Interviewer: The target, a Flavobacterium lipoprotein, reads: MKFTLLIFLLFCFGCETKKGNTTKDSKTKIKKFLIGDIDNDKIQDTAFVSLRDDEPIDLVSITFSKTIPGFNFESLGVHIQKVQDFNRDNSNEIMIFSRTHEGWWNEISIWSFYNKKWKEIAKTRAFISEDKDFENRIIKENDNYYLIGDDMWNEDDKGAFLKTRVKI

The starting binder, a 66-residue minibinder, reads: MSEEEKEEETKILKKMLKESIEYVQVLLKKLEKFAKSGDYENALKIASYLIVNFHNIPRFLRKLAQ

Structure prediction before any mutation:
Amino acid sequence: MKFTLLIFLLFCFGCETKKGNTTKDSKTKIKKFLIGDIDNDKIQDTAFVSLRDDEPIDLVSITFSKTIPGFNFESLGVHIQKVQDFNRDNSNEIMIFSRTHEGWWNEISIWSFYNKKWKEIAKTRAFISEDKDFENRIIKENDNYYLIGDDMWNEDDKGAFLKTRVKI
Amino acid sequence: MSEEEKEEETKILKKMLKESIEYVQVLLKKLEKFAKSGDYENALKIASYLIVNFHNIPRFLRKLAQ
């Protein structure tokens, strides 16, 4: 298997292959993620992800059900996951795992949709090389929530990345 | 710690190294394209991605050289 293709497909296949693929073979350019009720209207929302060849570099386009505004950003692919309601606005947030153009370094961000706008409420970097590396990066300590990342520039005595913490 | 664990780690490191080198080649071609055309803003963006990709390569090599 071509490894450049493996890099691009890691996020796409990691997200898709867990759910079965027979119907998707005819529609492989768009991935769908169920993301909960992000605007508190009691209706399940969906994110739609496609890769675009673009200048200067490949983009991910994320669009949403209904009239929720989307984003575009520089990425080789994303995984989007429903997370809990951190800002107590009666709708859940979403977590985006973005495979950046920085190799195995991913940008992990948490986004809230409120007042008809998207707001990034936390962001970190993590070294994610396999599907199992999507493990829970949110921990709760003493009534606070933290987003866990990896320190790109610093390692422990065993050569593992030091962990970083960002308060949500 | 075991010889089997070291062999598996070496296999993974070699794979990561190979993939990193190939992606650096992709980015270098984009950098050359933008620099040659005078699009220095995009060239700078590609160069910033290269810095991070290059940071990992010595990390893999150092572990393999042990």

Where do they meet?

Designer: Two binder helices lie across a surface made largely of target loops. The target offers a stretch from His101 to Trp105, flanked by Pro56, Ile57 and Glu74 on one side and Phe127, Met152 and Phe161 on the other. All structures and binding changes here are computed predictions, not measurements.

Interviewer: Does Tyr49Ser give the target a stronger partner?

Designer: No, a weaker one is predicted. The binder's Tyr49, on the second helix, rests against the target's Ile57, His101 and Glu102 and hydrogen-bonds to Glu74. With serine, the binder cannot be placed reliably, probably because so small a side chain cannot replace the ring. The start remains our working design.

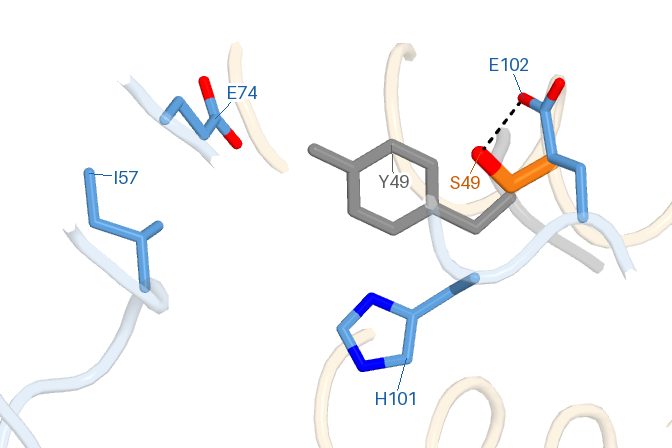
Tyr49Ser near the target's Ile57, Glu74, His101 and Glu102, with the old side chain gray, the new orange and target residues blue. The close-ups each come from a single predicted structure, whose polar contacts are dashed; the discussion ignores those that don't recur across predictions.

Interviewer: Is Phe34Leu/Asn56Gln a gain-of-binding variant?

Designer: No, predicted binding is neutral, so we leave it. Leucine keeps phenylalanine's contact with the target's Pro56, while glutamine leans on the target's Trp105 where asparagine makes a hydrogen bond. The binder shifts and loses contacts with the target's Ile57 and Glu155, at no evident net cost.

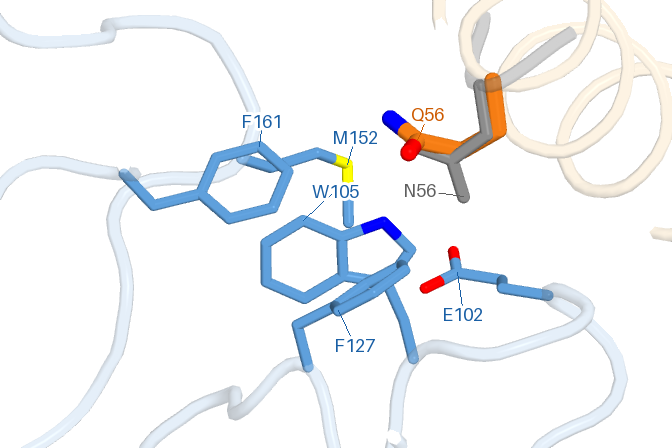
Asn56Gln with the target's Glu102, Trp105 and Phe127.

Interviewer: Were the binder to carry Tyr49Trp, how would it fare?

Designer: Better, by prediction, and this becomes the working design. The pose adjusts, and tryptophan keeps the contacts with the target's Ile57, His101 and Glu102 but gives up the hydrogen bond to Glu74. I infer that a broader ring is worth more here than that bond.

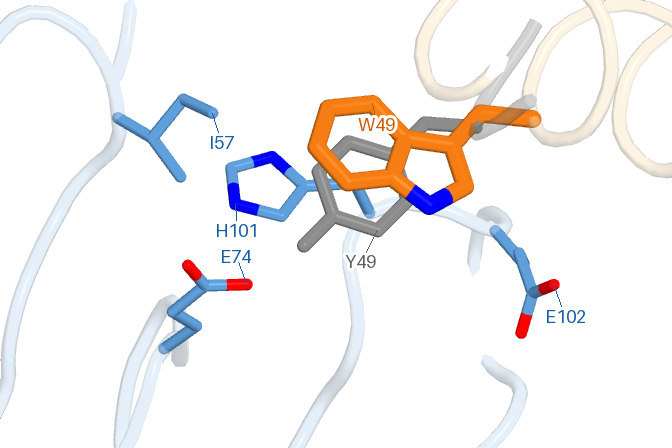
Tyr49Trp with the target's Ile57, Glu74, His101 and Glu102.

Interviewer: What happens if we go with Tyr23Leu?

Designer: Modelled binding gets weaker, so tyrosine stays. From the first helix, it lies against the target's His101 and hydrogen-bonds to it. Leucine has no polar group and, in this setting, only grazes His101 and Gly103.

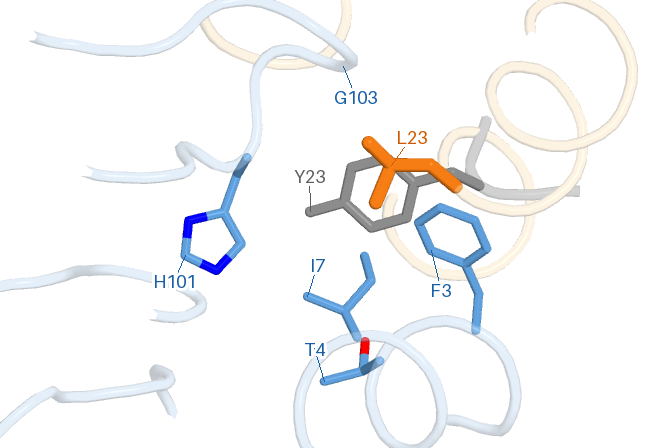
Tyr23Leu near the target's His101 and Gly103.

Interviewer: Give me a call on Tyr23Met/Trp49Tyr/Asn56Glu/Phe60Leu.

Designer: Cut; predicted binding worsens. Methionine touches the target's His101 without a hydrogen bond, and Tyr49 regains the target's Glu74 but loses Ile57. Glu56 keeps the bond to the target's Trp105 but not to Glu102's backbone. Leu60 loses phenylalanine's hold on the target's Trp104 and Phe127. The pose moves too, and no one mutation can be blamed.

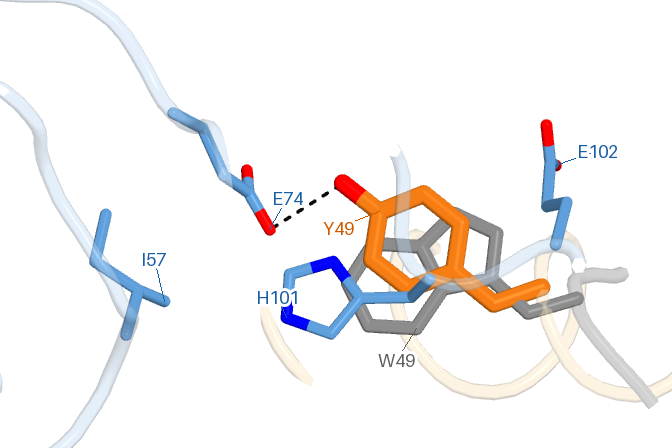
Trp49Tyr with the target's Ile57, Glu74, His101 and Glu102.

Interviewer: Does Glu22Pro/Tyr23Thr/Asn42Asp/Trp49Tyr make a stronger partner?

Designer: No, a far weaker one is predicted, with no trustworthy placement, so it goes. It shrinks both rings that meet the target's His101 and adds a charge near its Ile57. Proline, replacing a glutamate that touches the target's Thr4, may also disrupt the first helix, though these effects cannot be separated.

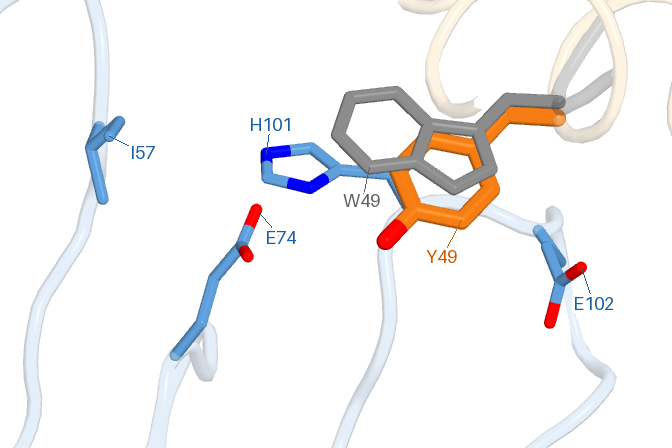
Trp49Tyr beside the target's Ile57, Glu74, His101 and Glu102.

Interviewer: Should Lys30Met count as a gain of binding?

Designer: No, it is predicted to lose binding, and lysine stays. Lysine brushes the target's Pro56, whereas methionine brushes its Leu5. Elsewhere, the binder's Phe34 picks up the target's Ile57, but the binder's Tyr23 loses its bond to His101, so the cost may be indirect.

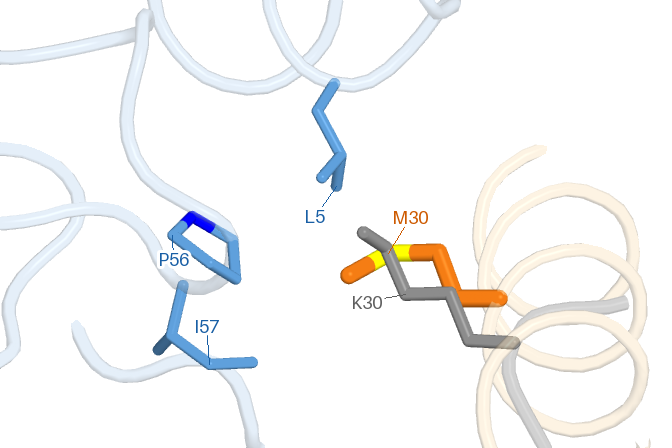
Lys30Met with the target's Leu5, Pro56 and Ile57.

Interviewer: How would the binder fare with Ile12His?

Designer: Better in the prediction, so it joins the working design. Isoleucine, early in the first helix, has no lasting contact. Histidine hydrogen-bonds to the target's Ser129 and sits against both it and Glu130. A polar ring seems to suit this polar loop, extending the interface.

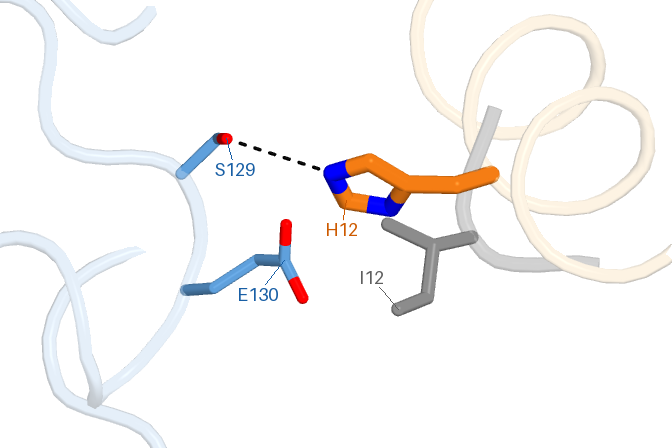
Ile12His with the target's Ser129 and Glu130.

Interviewer: What happens with Leu27Ile?

Designer: Predicted binding weakens, so we keep leucine. It lightly touches the target's His101, and isoleucine does not reliably reach it. Isoleucine's branching is less comfortable in a helix, but so faint a contact explains little.

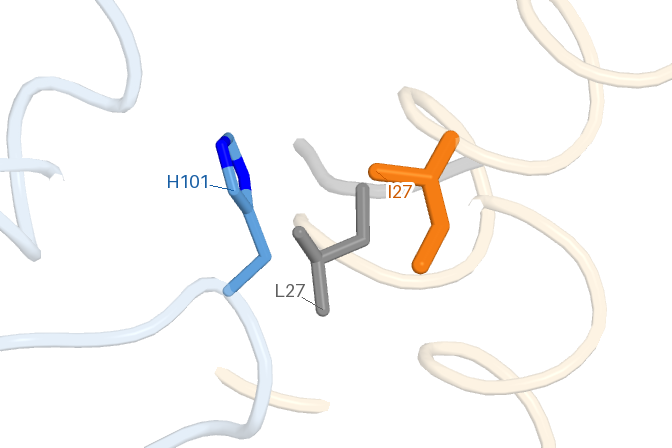
Leu27Ile near the target's His101.

Interviewer: Your call on Tyr23Trp/Asn56Asp?

Designer: Keep both; computed binding improves. Tyrosine here touches the target's Phe11 and His101, while tryptophan spans Leu76 and His101 and bonds to the latter's backbone. Aspartate preserves the hydrogen bond to the target's Trp105. The binder's Ser20 gains a bond to the target's Trp104, and the binder's Asn53 switches backbone partners to Glu102. The credit belongs to the pair.

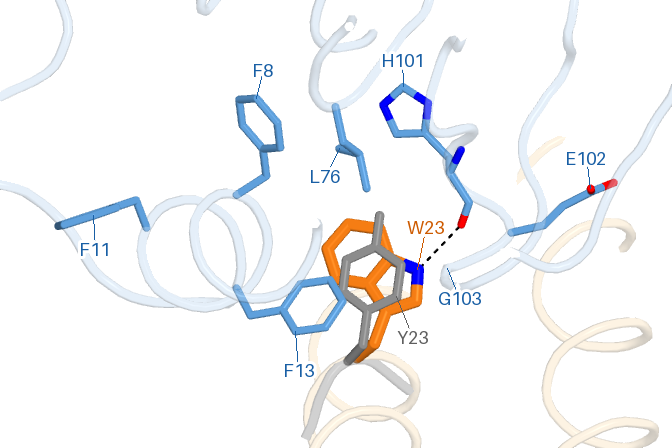
Tyr23Trp with the target's Phe11, Leu76 and His101.

Interviewer: Does Met16Trp/Arg59Ile give the target a stronger partner?

Designer: No, the model expects a much weaker one, and we discard it. Tryptophan meets the target's Trp104, Phe127 and Ser129 as methionine does, but the binder's His12 loses Ser129. Isoleucine keeps arginine's contact with the target's Phe161 but cannot make its salt bridge to Glu155 or its bond to Gly159's backbone. Either mutation could be costly.

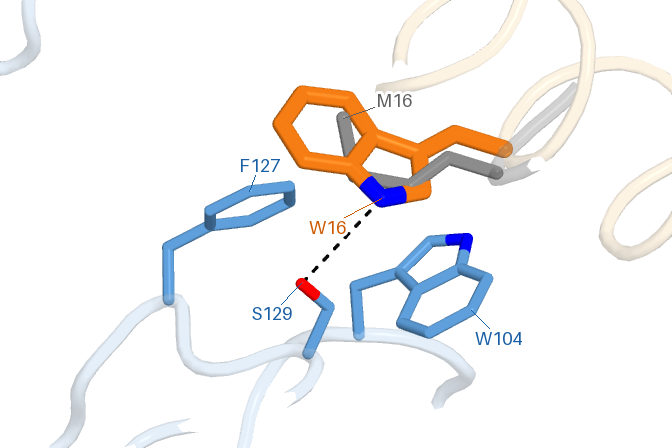
Met16Trp with the target's Trp104, Phe127 and Ser129.

Interviewer: Is Ser20Trp/Trp49Asn a gain-of-binding variant?

Designer: No, the predicted loss is large, so neither stays. Trp20 presses on the target's Trp104 in place of serine's hydrogen bond, and Asn49 retains the target's His101 and Glu102 but not Ile57. The binder shifts, trading several polar contacts. The result fits a need for bulk at binder position 49, without isolating it.

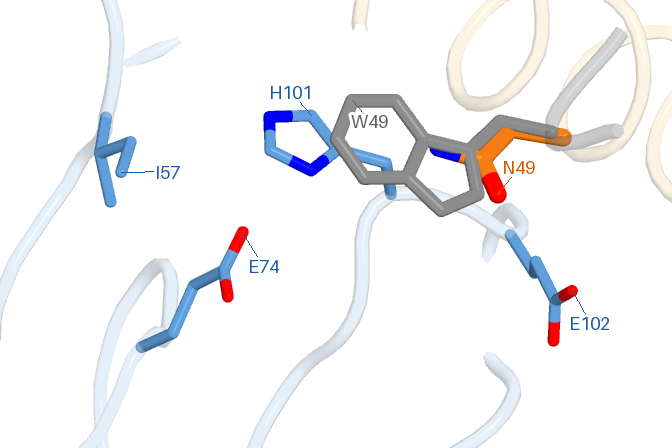
Trp49Asn with the target's Ile57, Glu74, His101 and Glu102.

Interviewer: Were it to carry Ser20Thr/Trp23Leu/Asn42Met/His55Lys, how would it fare?

Designer: It is predicted to do better, and all four enter the working design. Threonine keeps the bond to the target's Trp104, which now also bonds to the backbone of the binder's Met16. Leucine covers the target's Leu76 and His101 without tryptophan's hydrogen bond, while the binder's Asn53 returns to His101's backbone. Met42 lets go of the target's Pro56, and Lys55 preserves histidine's contacts with the target's Met152 and Trp153. Leu23 on its own scored as a loss earlier, so its surroundings may matter, or the other mutations may compensate.

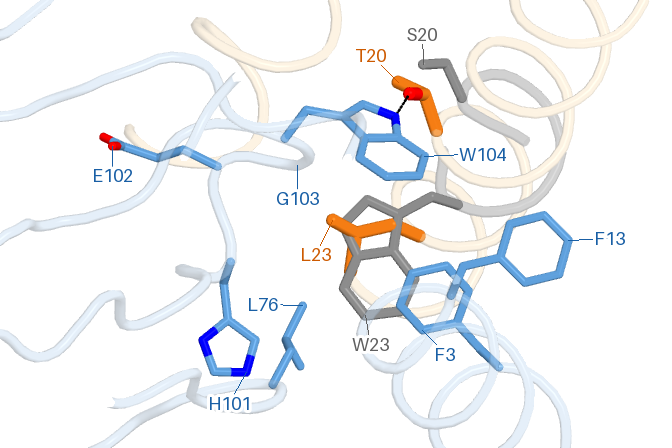
Trp23Leu and Ser20Thr with the target's Leu76, His101 and Trp104.

Interviewer: What happens if we go with Lys33Glu/Leu44Ser?

Designer: Predicted binding is roughly unchanged, and so is left with the working design as it stands. Neither binder position holds a steady contact with the target, before or after.

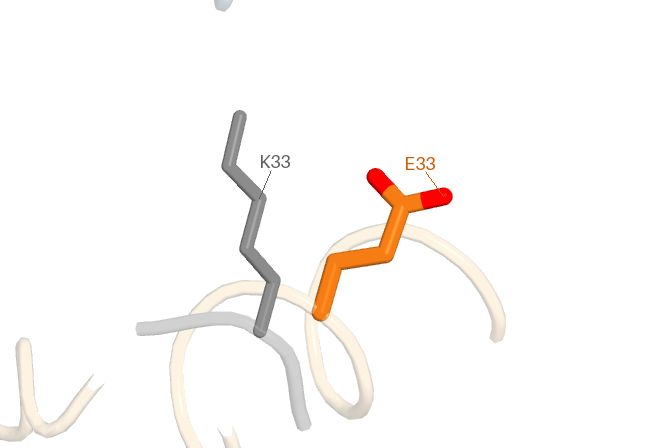
Lys33Glu, with no target residue close enough to draw.

Interviewer: And your call on Lys33Glu alone?

Designer: Indifferent; modelled binding is flat, and lysine stays. Neither side chain engages the target, which presumably explains why reversing the charge matters so little.

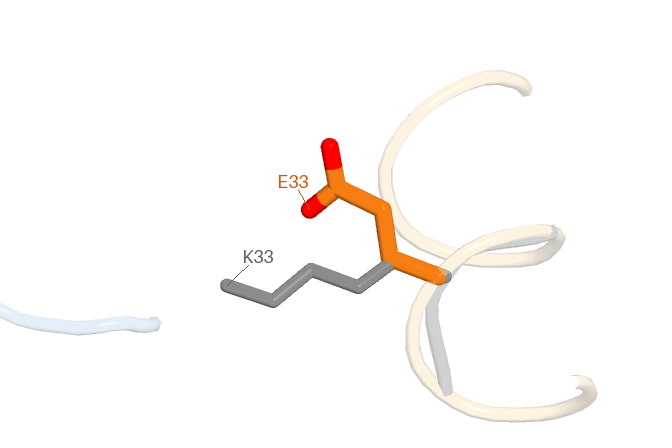
Lys33Glu, with the old binder laid onto the new pose and no target residue near enough to draw.

Interviewer: Does Met16Phe make a stronger partner?

Designer: No, a far weaker one is predicted, so methionine stays. Phenylalanine still meets the target's Trp104, Phe127 and Ser129, but the pose shifts, the backbone bond to Trp104 goes, and the binder's His12 loses Ser129. That last loss also accompanies Trp16, suggesting that a rigid ring fits poorly where flexible methionine can settle.

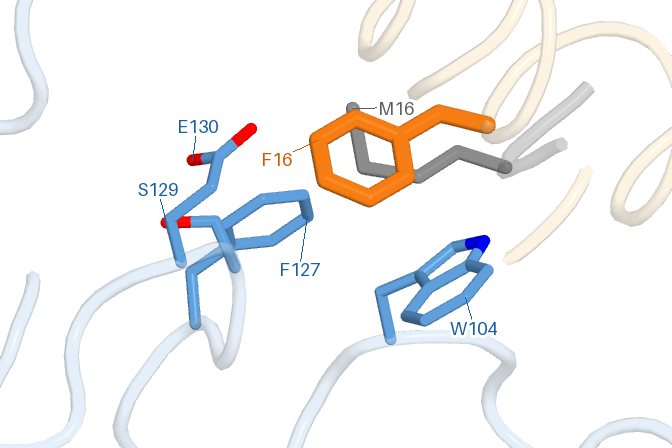
Met16Phe with the target's Trp104, Phe127, Ser129 and Glu130.

Interviewer: Should Glu22Arg/Leu23Tyr/Asn53His/Lys55Val be considered a gain?

Designer: No, it loses binding in the model and is dropped. Binder position 22 stays out of contact, and His53 reproduces asparagine's contacts. Tyrosine bonds to the target's His101 but leaves Leu76, while valine keeps the target's Trp153 but loses Met152. As the binder moves, its Met16 and Arg59 each lose a hydrogen bond, so the cause is unclear.

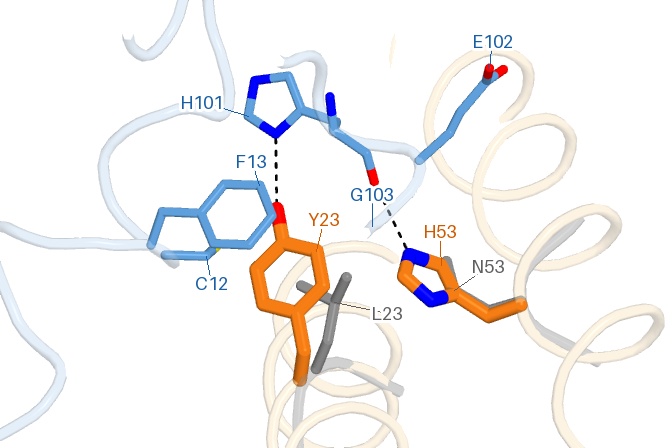
Leu23Tyr and Asn53His by the target's His101, Glu102 and Gly103, with the old binder laid onto the new pose.

Interviewer: How would Leu23Met/Val52Lys/Asp56Phe/Lys63Trp fare?

Designer: Far worse, by prediction, so we leave it. Methionine only skims the target's Leu76 and His101, and tryptophan, like lysine, skims its Gly159. Lys52 forms a salt bridge with the target's Glu102 but loses valine's contact with Trp105. Phe56 trades the hydrogen bond to Trp105 for broad contact with the target's Gly103 to Trp105 and Phe127. The pose shifts, and the binder's Met16 and Lys55 lose hydrogen bonds, perhaps through crowding at the centre.

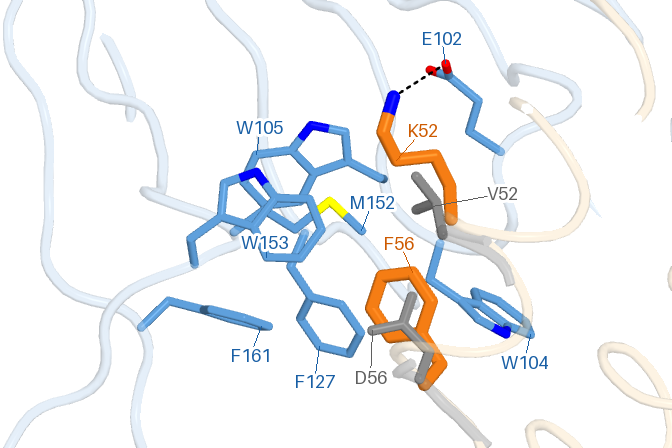
Asp56Phe and Val52Lys with the target's Glu102, Trp104, Trp105, Phe127 and Met152.

Interviewer: Which design comes out best?

Designer: The one carrying Ile12His/Ser20Thr/Tyr23Leu/Asn42Met/Tyr49Trp/His55Lys/Asn56Asp. It is predicted to bind far better than the start, with a confidently modelled interface. Its sequence is: MSEEEKEEETKHLKKMLKETIELVQVLLKKLEKFAKSGDYEMALKIASWLIVNFKDIPRFLRKLAQ

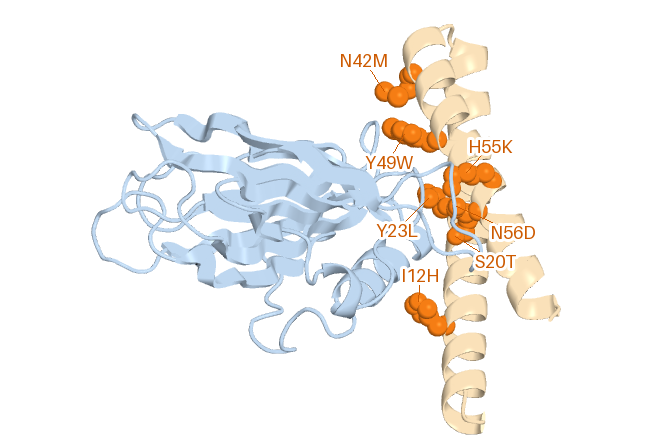
The whole final complex, with the target pale blue, the binder pale orange and side chains that differ from the start as orange spheres.

Interviewer: What does this target want from a binder?

Designer: The predictions favor a large aromatic at binder position 49, best as tryptophan, over the target's Ile57, His101 and Glu102. They favor flexible Met16 against the target's Trp104 and Phe127, with His12 reaching its Ser129. Those three choices, along with keeping Leu27 and Lys30, have support from single mutations.

The rest is less certain, since it rests mostly on combined changes. The favored binders have a small hydroxyl side chain at 20 for the target's Trp104, and a short hydrogen-bond acceptor at 56 for its Trp105. At 23, tryptophan or leucine can cover the target's Leu76 and His101, depending on context. Along the second helix, the binder's Val52 and Phe60 supply nonpolar contact, Asn53 and Lys55 bond to the target's backbone, and Arg59 pairs with the target's Glu155.

The predictions argue against small residues at binder position 49 and rings at 16. More tentatively, they disfavor bulk at 20, 52 and 56, losing Arg59, and proline inside the first helix.